# Nanobody mutations against a Streptomyces helix-turn-helix domain-containing protein

Target sequence: MSVHLLFAAADLSPRQVTPLQKLALMKIADSADDQTRISTPTLQRIASWAGVSENQADEIVWELAESGLLAVDRHEDEVSYRVFPDGVPSLRHR

Starting nanobody, numbered sequentially along its chain: EVQLVESGGGVVQPGGSLRLSCVASRIIVGKTPMAWYRQTPGNQRDWLATIYKTGKKVYADSVKGRFTVSRDNAKNTVYLQMNSLRPEDTALYYCRDERRGYWGQGTLVTVSS

Structure prediction before any mutation:
């Protein structure tokens, strides 16, 4: 759990994220290791936290990736995230 | 079943250009992030470029300025334009549906000095 990453996500402006994007990002950041930024919540937990379906949560995750606020690492059936709510470039380390 | 079929690989001289195509079925390329990767024997697949559903394009530093990803939604096809090719660009090139994790079978590019 990372309090710093959680609050960085919470501080994002409406210009940067929609409310549902912020809720999803906050859950991913809440579950993240503070130093590595690695987070492994299930899609079900992200969806429950944001109050959306799993399909909607998956779409939101990829919107956040497009914005550079997280990176999605998929290996076979395992998914992990790295979170960058403070604006660190994430896309070159996919 | 999602199918991704890469084509356009071949042998080119250093400094040459090549355009790869990835034709998709059972997904809509304009509605999912699509990416290009490459692999040399004994190594992991290296990410090269992604085109997002909005049309935003991102590139690995190693190919930025030389490679361009694009798509044609009417043909359900993603492209990789490769310019100023170098011998180290020799690899098997794959397209990928990033959201679903599906890979094509790859197309070989050989840059021979």
């Amino acid at each position: 759990m990372s309090v710093h990453l959680l609050f960085a996500a919470a501080d994002l402006s409406p210009r940067q994220v929609t409310p549902l994007q912020k809720l999803a990002l906050m859950k991913i950041a809440d579950s993240a290791d503070d130093q590595t930024r690695i987070s492994t919540p299930t899609l079900q937990r992200i969806a429950s936290w944001a109050g959306v379906s799993e399909n909607q949560a998956d779409e939101i995750v990829w919107e956040l990736a497009e914005s550079g606020l997280l990176a999605v690492d998929r290996h076979e059936d395992e998914v992990s995230y790295r979170v960058f709510p403070d604006g660190v470039p994430s896309l070159r380390h996919r | 079943e999602v199918q991704l079929v890469e084509s356009g690989g071949g042998v080119v001289q250093p400094g040459g250009s090549l355009r790869l195509s990835c034709v998709a079925s059972r997904i809509i390329v304009g509605k999912t992030p699509m990416a290009w990767y490459r692999q040399t024997p004994g190594n992991q697949r290296d990410w090269l470029a992604t085109i997002y559903k909005t049309g935003k394009k991102v590139y690995a530093d190693s190919v930025k300025g030389r490679f361009t990803v694009s798509r044609d939604n009417a043909k359900n096809t993603v492209y990789l334009q490769m310019n100023s090719l170098r011998p180290e660009d020799t690899a098997l090139y794959y397209c990928r549906d990033e959201r679903r994790g599906y890979w094509g079978q790859g197309t070989l590019v050989t840059v021979s000095s």

All structures and binding outcomes here are computed predictions, not experimental measurements.

## Gly30Ser+Thr50Tyr+Thr54Lys

Problem. With the starting nanobody as the baseline, what follows from mutating CDR1 position 30 and CDR2 positions 50 and 54?

Solution. The mutant ranks about the same, so the baseline stays. Binder Tyr50 gains packing against target Trp62, while Ser30, like the glycine, makes no lasting contact. Lys54 still rests against target Glu66 but hydrogen-bonds to it through the backbone, as Gly55 now does too. The pose shifts and binder Arg99 loses its backbone hydrogen bond to target Arg74, so gains and losses may cancel.

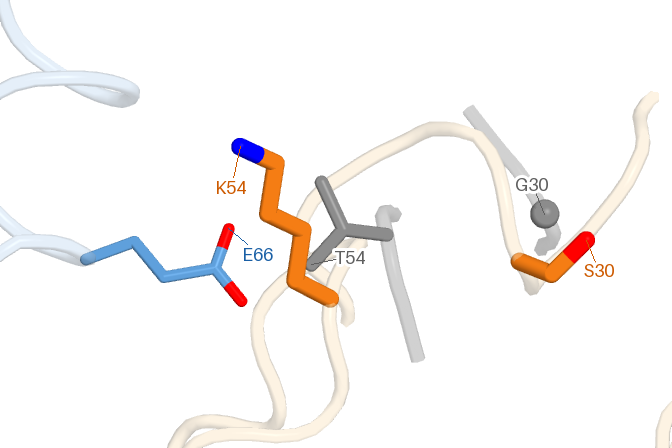
Thr54Lys and Gly30Ser with target Glu66, showing old side chains in gray, new ones in orange and target residues in blue. The close-ups each come from a single predicted structure, whose polar contacts are dashed; the discussion ignores those that don't recur across predictions.

## Thr54Trp+Arg99Lys

Problem. How does tryptophan in CDR2 fare alongside lysine in CDR3?

Solution. This mutant ranks far worse and cannot be placed reliably on the target. In the baseline, binder Thr54 hydrogen-bonds to target Glu66. Binder Arg99 forms a salt bridge with target Asp58, hydrogen-bonds to Asn55 and lies against Trp62. Lysine keeps the charge but lacks arginine's flat, multi-donor guanidinium group. Either mutation could be responsible.

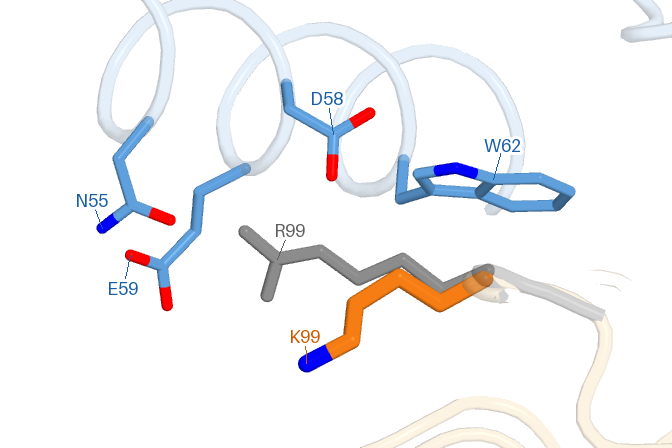
Arg99Lys overlaid on the baseline pose, with target Asn55, Asp58, Glu59 and Trp62.

## Tyr52Phe+Arg99Gly

Problem. What happens when CDR2 loses a hydroxyl and CDR3 a whole side chain?

Solution. The pair is predicted to be very harmful, leaving no dependable binding geometry. Phenylalanine retains the ring that binder Tyr52 sets against target Ala65 and Glu66. Glycine can reproduce none of Arg99's side-chain contacts, making it the likelier cause.

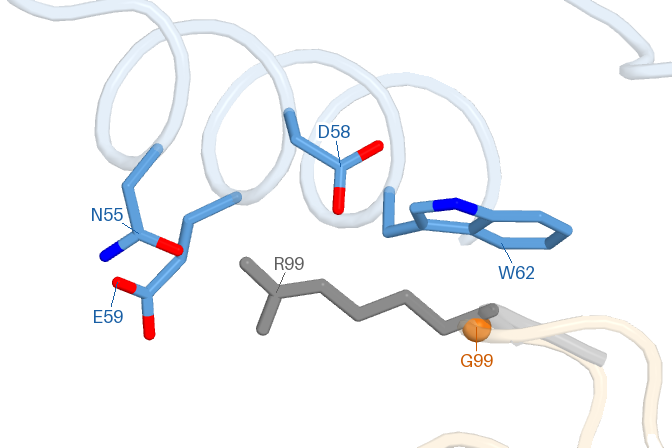
Arg99Gly overlaid on the baseline pose, with target Asn55, Asp58, Glu59 and Trp62.

## Pro33Ile+Arg96His+Arg99Trp

Problem. How do isoleucine in CDR1 and two ring side chains in CDR3 compare with the baseline?

Solution. The modelled interface deteriorates sharply, and the nanobody's placement becomes uncertain. Binder Pro33 had rested on target Trp62, and Arg96 had only grazed target Arg74. Tryptophan at 99 cannot form the salt bridge with target Asp58, a plausible cause, though the other mutations may contribute.

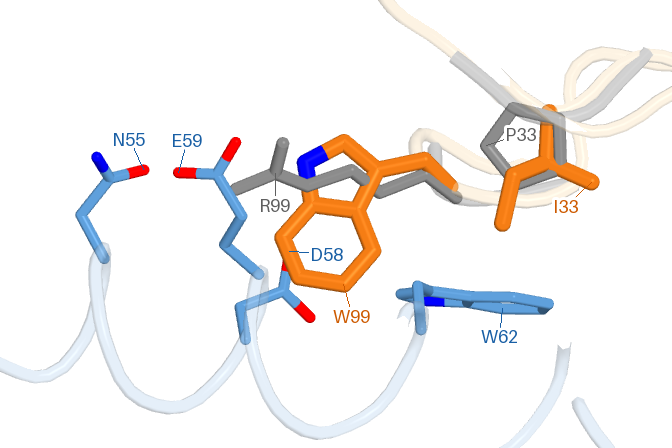
Arg99Trp and Pro33Ile overlaid on the baseline pose, with target Asn55, Asp58, Glu59 and Trp62.

## Pro33Val+Thr54Lys

Problem. What does valine in CDR1 do together with lysine in CDR2?

Solution. The mutant ranks better and becomes the baseline. Binder Val33 keeps proline's contact with target Trp62, and Tyr52 now reaches that ring too. Lys54 lies against target Glu66, and the backbones of Lys54 and Gly55 hydrogen-bond to it. Closer packing around Trp62 and positive charge near an acidic helix may both help, but neither mutation is tested alone.

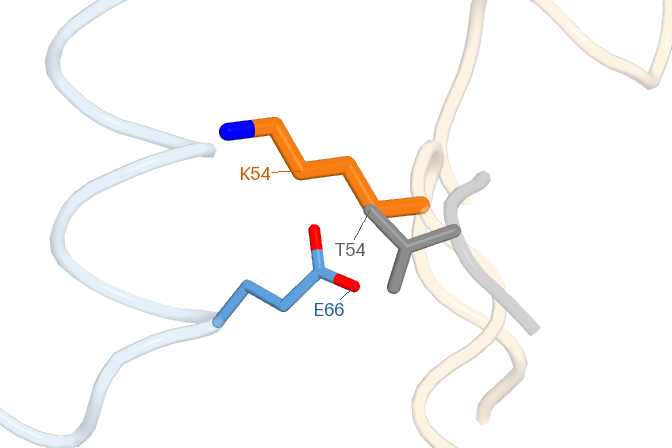
Thr54Lys with target Glu66.

## Val33Leu+Tyr52Glu

Problem. What is the effect of a longer side chain in CDR1 and an acid in CDR2?

Solution. The mutant ranks much worse, with no trustworthy pose. Both binder positions had packed against target Trp62. Glutamate removes an aromatic ring and would bring negative charge near target Glu66, while leucine may crowd the space valine fills.

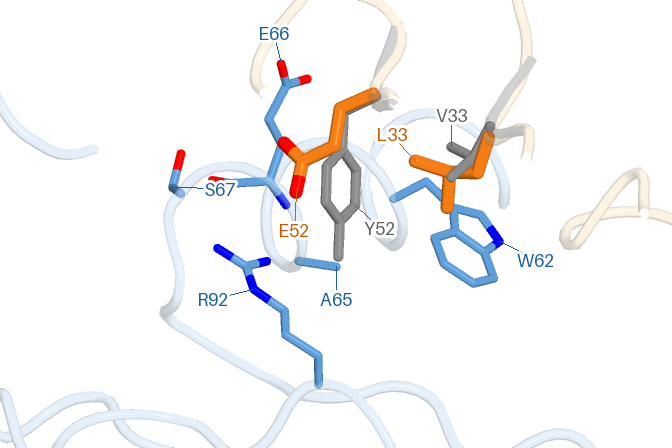
Tyr52Glu and Val33Leu overlaid on the baseline pose, with target Trp62, Ala65, Glu66, Ser67 and Arg92.

## Tyr52His+Arg100Thr

Problem. How does histidine in CDR2 fare with threonine in CDR3?

Solution. These mutations are predicted to be strongly harmful, and the complex is no longer modelled convincingly. Histidine's smaller, more polar ring may cover target Trp62, Ala65 and Glu66 poorly. Binder Arg100 had no persistent target contact, although an indirect role remains possible.

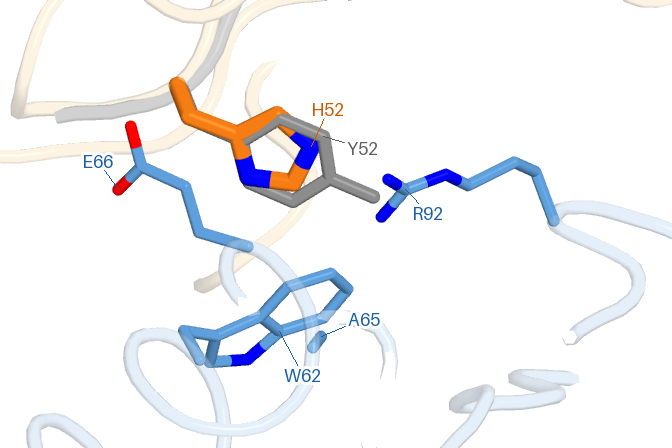
Tyr52His overlaid on the baseline pose, with target Trp62, Ala65, Glu66 and Arg92.

## Gly55Asn+Val58Leu+Arg99Lys

Problem. What results from combining two CDR2 mutations with lysine in CDR3?

Solution. The modelled interface deteriorates severely, with no clear docking arrangement. Binder Gly55 had offered a backbone hydrogen bond to target Glu66, whereas binder Val58 made no steady contact. Arg99Lys has now accompanied a large drop with different partners, suggesting that charge alone cannot replace arginine's fit among target Asn55, Asp58, Glu59 and Trp62.

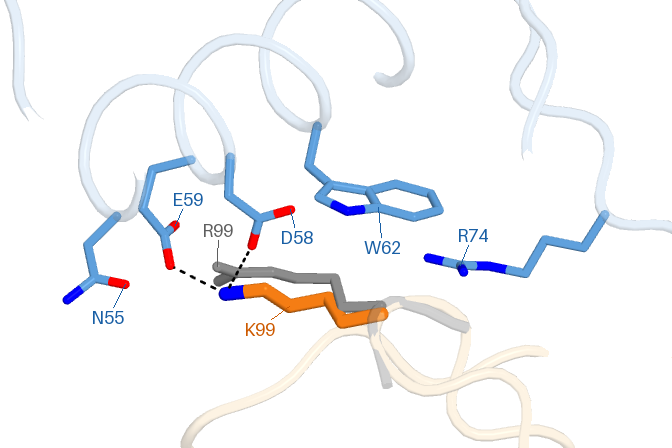
Arg99Lys with target Asn55, Asp58, Glu59, Trp62 and Arg74.

## Lys53Ile+Lys56Arg+Arg99His

Problem. What if two CDR2 lysines change along with CDR3 position 99?

Solution. The result ranks far below the baseline, and its pose is unreliable. Binder Lys53 had only brushed target Glu66, while Lys56 packed against it and hydrogen-bonded to it. Histidine at 99 is shorter than arginine and mostly neutral, so it probably cannot sustain the salt bridge to target Asp58. The three effects cannot be separated.

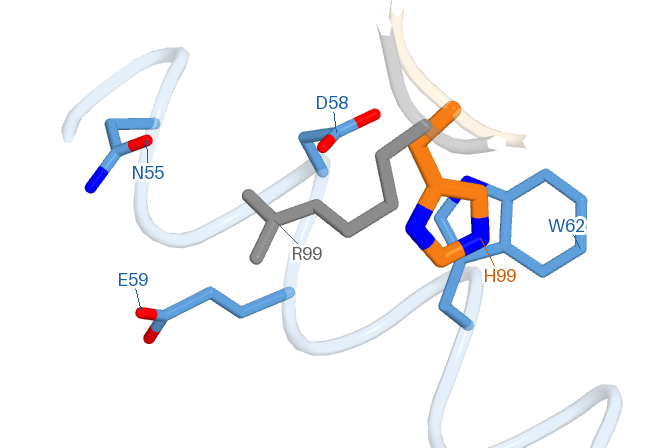
Arg99His overlaid on the baseline pose, with target Asn55, Asp58, Glu59 and Trp62.

## Gly30Ser+Tyr52Phe+Val58Ile

Problem. How do serine in CDR1 and two hydrophobic side chains in CDR2 fare?

Solution. The combination is predicted to be harmless but no better, and the baseline stays. Binder Phe52 preserves tyrosine's packing on target Trp62, Ala65 and Glu66, so the hydroxyl appears dispensable. This further implicates Arg99Gly in the earlier Tyr52Phe mutant. Binder Ser30 makes no lasting contact, and Ile58 only skims target Arg92 and His93.

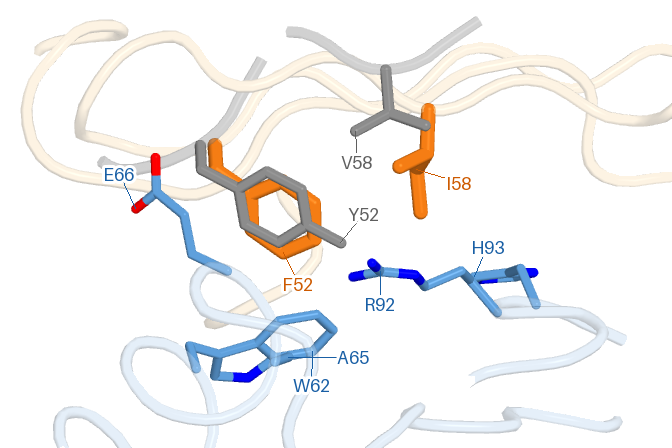
Tyr52Phe and Val58Ile with target Trp62, Ala65, Glu66, Arg92 and His93.

## Gly55Leu

Problem. What does replacing this CDR2 glycine with leucine do?

Solution. The mutant ranks level with the baseline and is not kept. Binder position 55 loses its backbone hydrogen bond to target Glu66 and now just grazes it. Meanwhile, binder Lys53 gains a salt bridge with target Glu59, which may compensate. Glycine is evidently not required here.

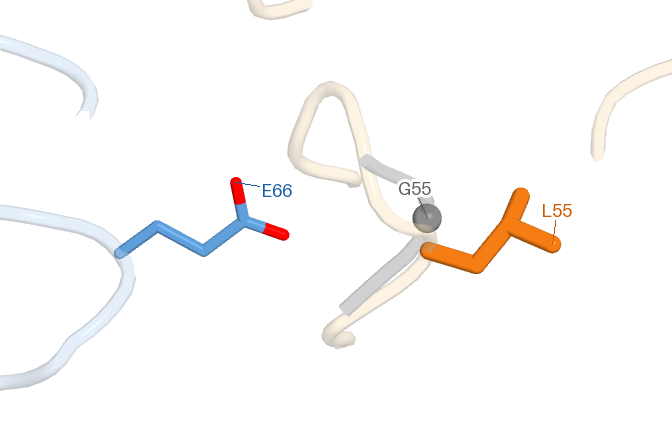
Gly55Leu with target Glu66.

## Tyr52Asp+Arg96Lys

Problem. How does aspartate in CDR2 combine with lysine in CDR3?

Solution. The pair is predicted to be very harmful, and no credible pose emerges. Aspartate would replace the binder's ring against target Trp62 and Ala65 with a short acid near Glu66, echoing Tyr52Glu. Lysine retains the positive charge that binder Arg96 holds near target Arg74, and its own effect is unresolved.

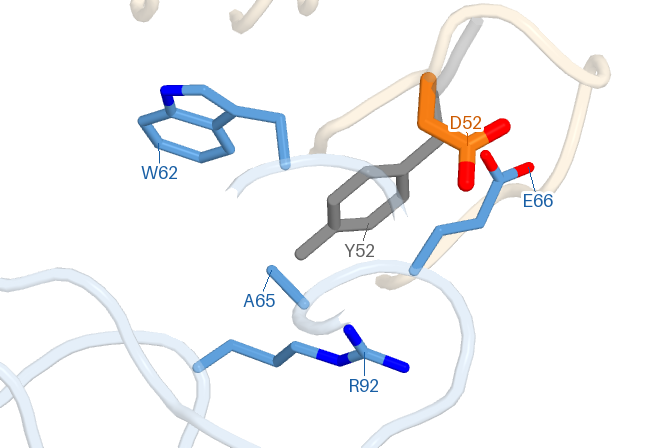
Tyr52Asp overlaid on the baseline pose, with target Trp62, Ala65, Glu66 and Arg92.

## Val58Asp

Problem. What is the effect of an acid at binder position 58 in CDR2?

Solution. The modelled interface improves, and this mutant becomes the baseline. Neither valine nor aspartate contacts the target steadily, so direct contacts do not explain the gain. Elsewhere, binder Lys53 forms a salt bridge with target Glu59, and Arg99 gains a hydrogen bond to the backbone of target Asn55. The effect may be indirect, though the same salt bridge brought no net gain with Gly55Leu.

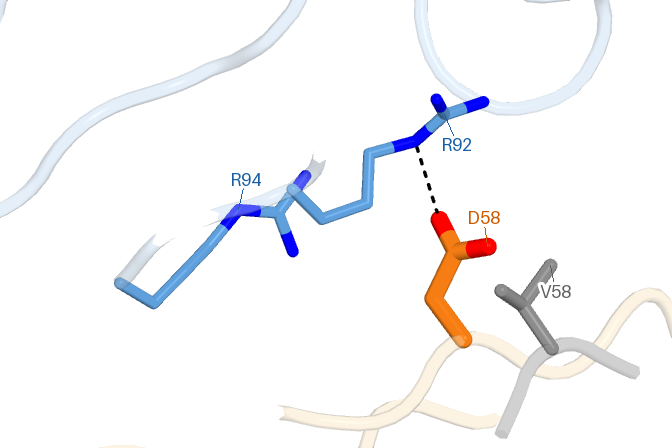
Binder Val58Asp with target Arg92 and Arg94.

## Tyr52Arg+Lys53Phe

Problem. What if neighbouring CDR2 positions trade aromatic and positive character?

Solution. The mutant ranks far worse, and its position on the target is unresolved. Phenylalanine cannot keep binder Lys53's salt bridge to target Glu59. Arginine at 52 might seem to suit target Glu66, but it probably replaces the ring's packing on Trp62 and Ala65 poorly. Either loss could matter.

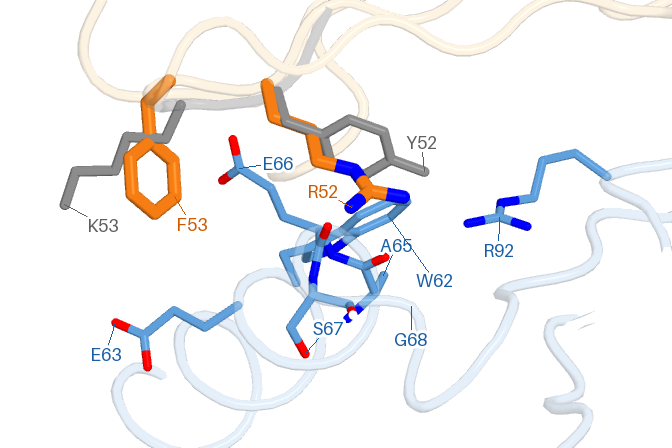
Tyr52Arg and Lys53Phe overlaid on the baseline pose, with target residues including Trp62, Ala65 and Glu66.

## Gly55His+Arg96Trp

Problem. How do ring side chains fare at these CDR2 and CDR3 positions?

Solution. The modelled interface deteriorates greatly, leaving the binding mode uncertain. Binder Gly55 had hydrogen-bonded to target Glu66, and Arg96 sat near the like charge of target Arg74. Removing that repulsion does not ensure a gain. Since position 55 tolerated leucine, bulky Trp96 is the stronger suspect, though histidine is not cleared.

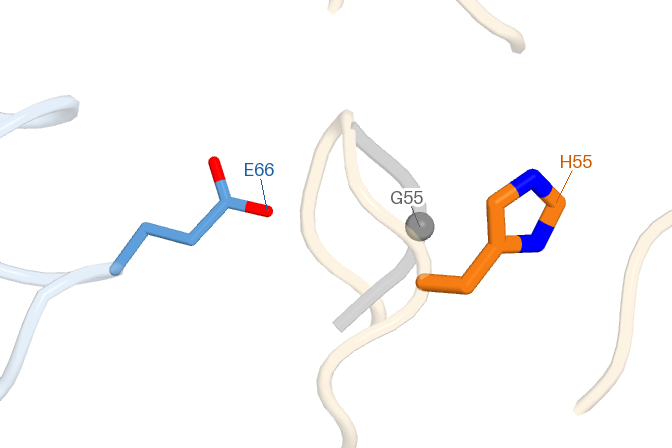
Gly55His with target Glu66.

## Lys31Leu+Thr50Tyr+Lys57Ile

Problem. What comes of making a CDR1 lysine and a CDR2 lysine hydrophobic while adding tyrosine at 50?

Solution. The combination is predicted to be helpful and becomes the baseline. Unlike threonine, binder Tyr50 packs against target Trp62 and hydrogen-bonds to the backbone of Val72. Binder Arg96 now packs on target Arg74, while framework Trp47 loses contact with target Arg92 and His93. Positions 31 and 57 make no steady contact before or after. Tyr50 offers the most direct explanation, but it is not isolated, and its earlier combination, without the Val72 bond, gave no gain.

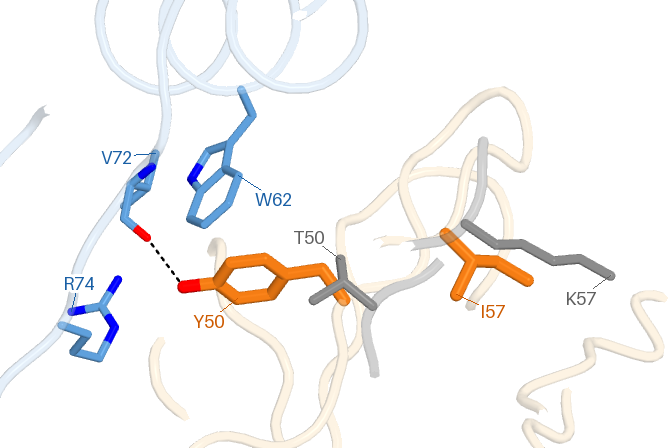
Thr50Tyr and Lys57Ile with target Trp62, Val72 and Arg74.

## Glu98Tyr

Problem. What happens when tyrosine replaces this CDR3 glutamate?

Solution. The mutant ranks much worse and has no reliable pose, so the baseline stands. Binder Glu98 had packed against target Trp62 and formed a salt bridge with Arg74. This single mutation accounts for the drop, probably through lost charge pairing, added bulk or both.

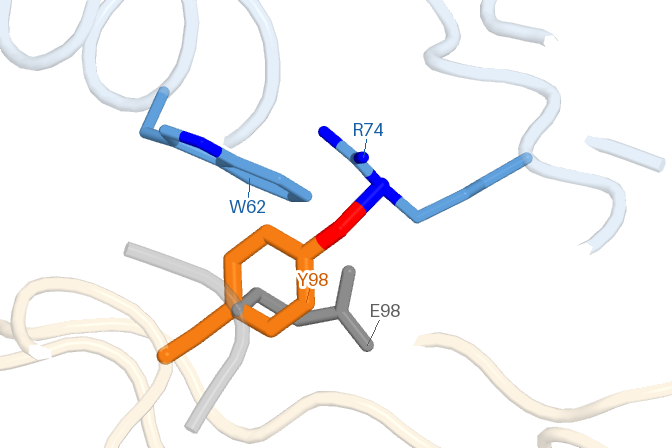
Glu98Tyr with target Trp62 and Arg74.

## The resulting design

The overall best carries Lys31Leu+Pro33Val+Thr50Tyr+Thr54Lys+Lys57Ile+Val58Asp. It ranks far better than the start, and its interface is predicted with confidence.

Final sequence: EVQLVESGGGVVQPGGSLRLSCVASRIIVGLTVMAWYRQTPGNQRDWLAYIYKKGKIDYADSVKGRFTVSRDNAKNTVYLQMNSLRPEDTALYYCRDERRGYWGQGTLVTVSS

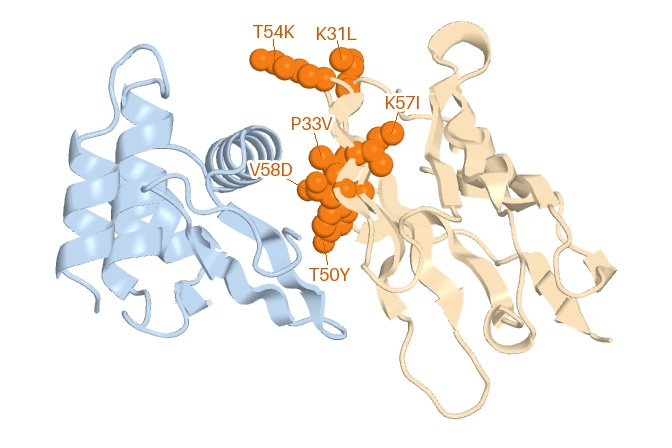
The whole final complex, with the target in pale blue, the binder in pale orange and mutated side chains as orange spheres.

## What the target wants from a binder

The predictions favor enclosing the target's helical Trp62 with binder Val33, a tyrosine at 50 that also reaches the backbone of target Val72, and tyrosine or phenylalanine at 52.

Around that core, they favor complementary charges. Binder Arg99 engages target Asn55 and Asp58, Lys53 pairs with target Glu59, and Glu98 pairs with target Arg74. Target Glu66 takes backbone hydrogen bonds from binder positions 54 to 56, with lysines packed alongside. Aspartate at binder position 58 is also favored, apparently indirectly.

The clearest mutation to avoid is Glu98Tyr. The predictions also disfavor replacing Arg99, even with lysine, replacing Arg96, or putting histidine or a charged residue at 52, although each of these was seen only alongside other mutations.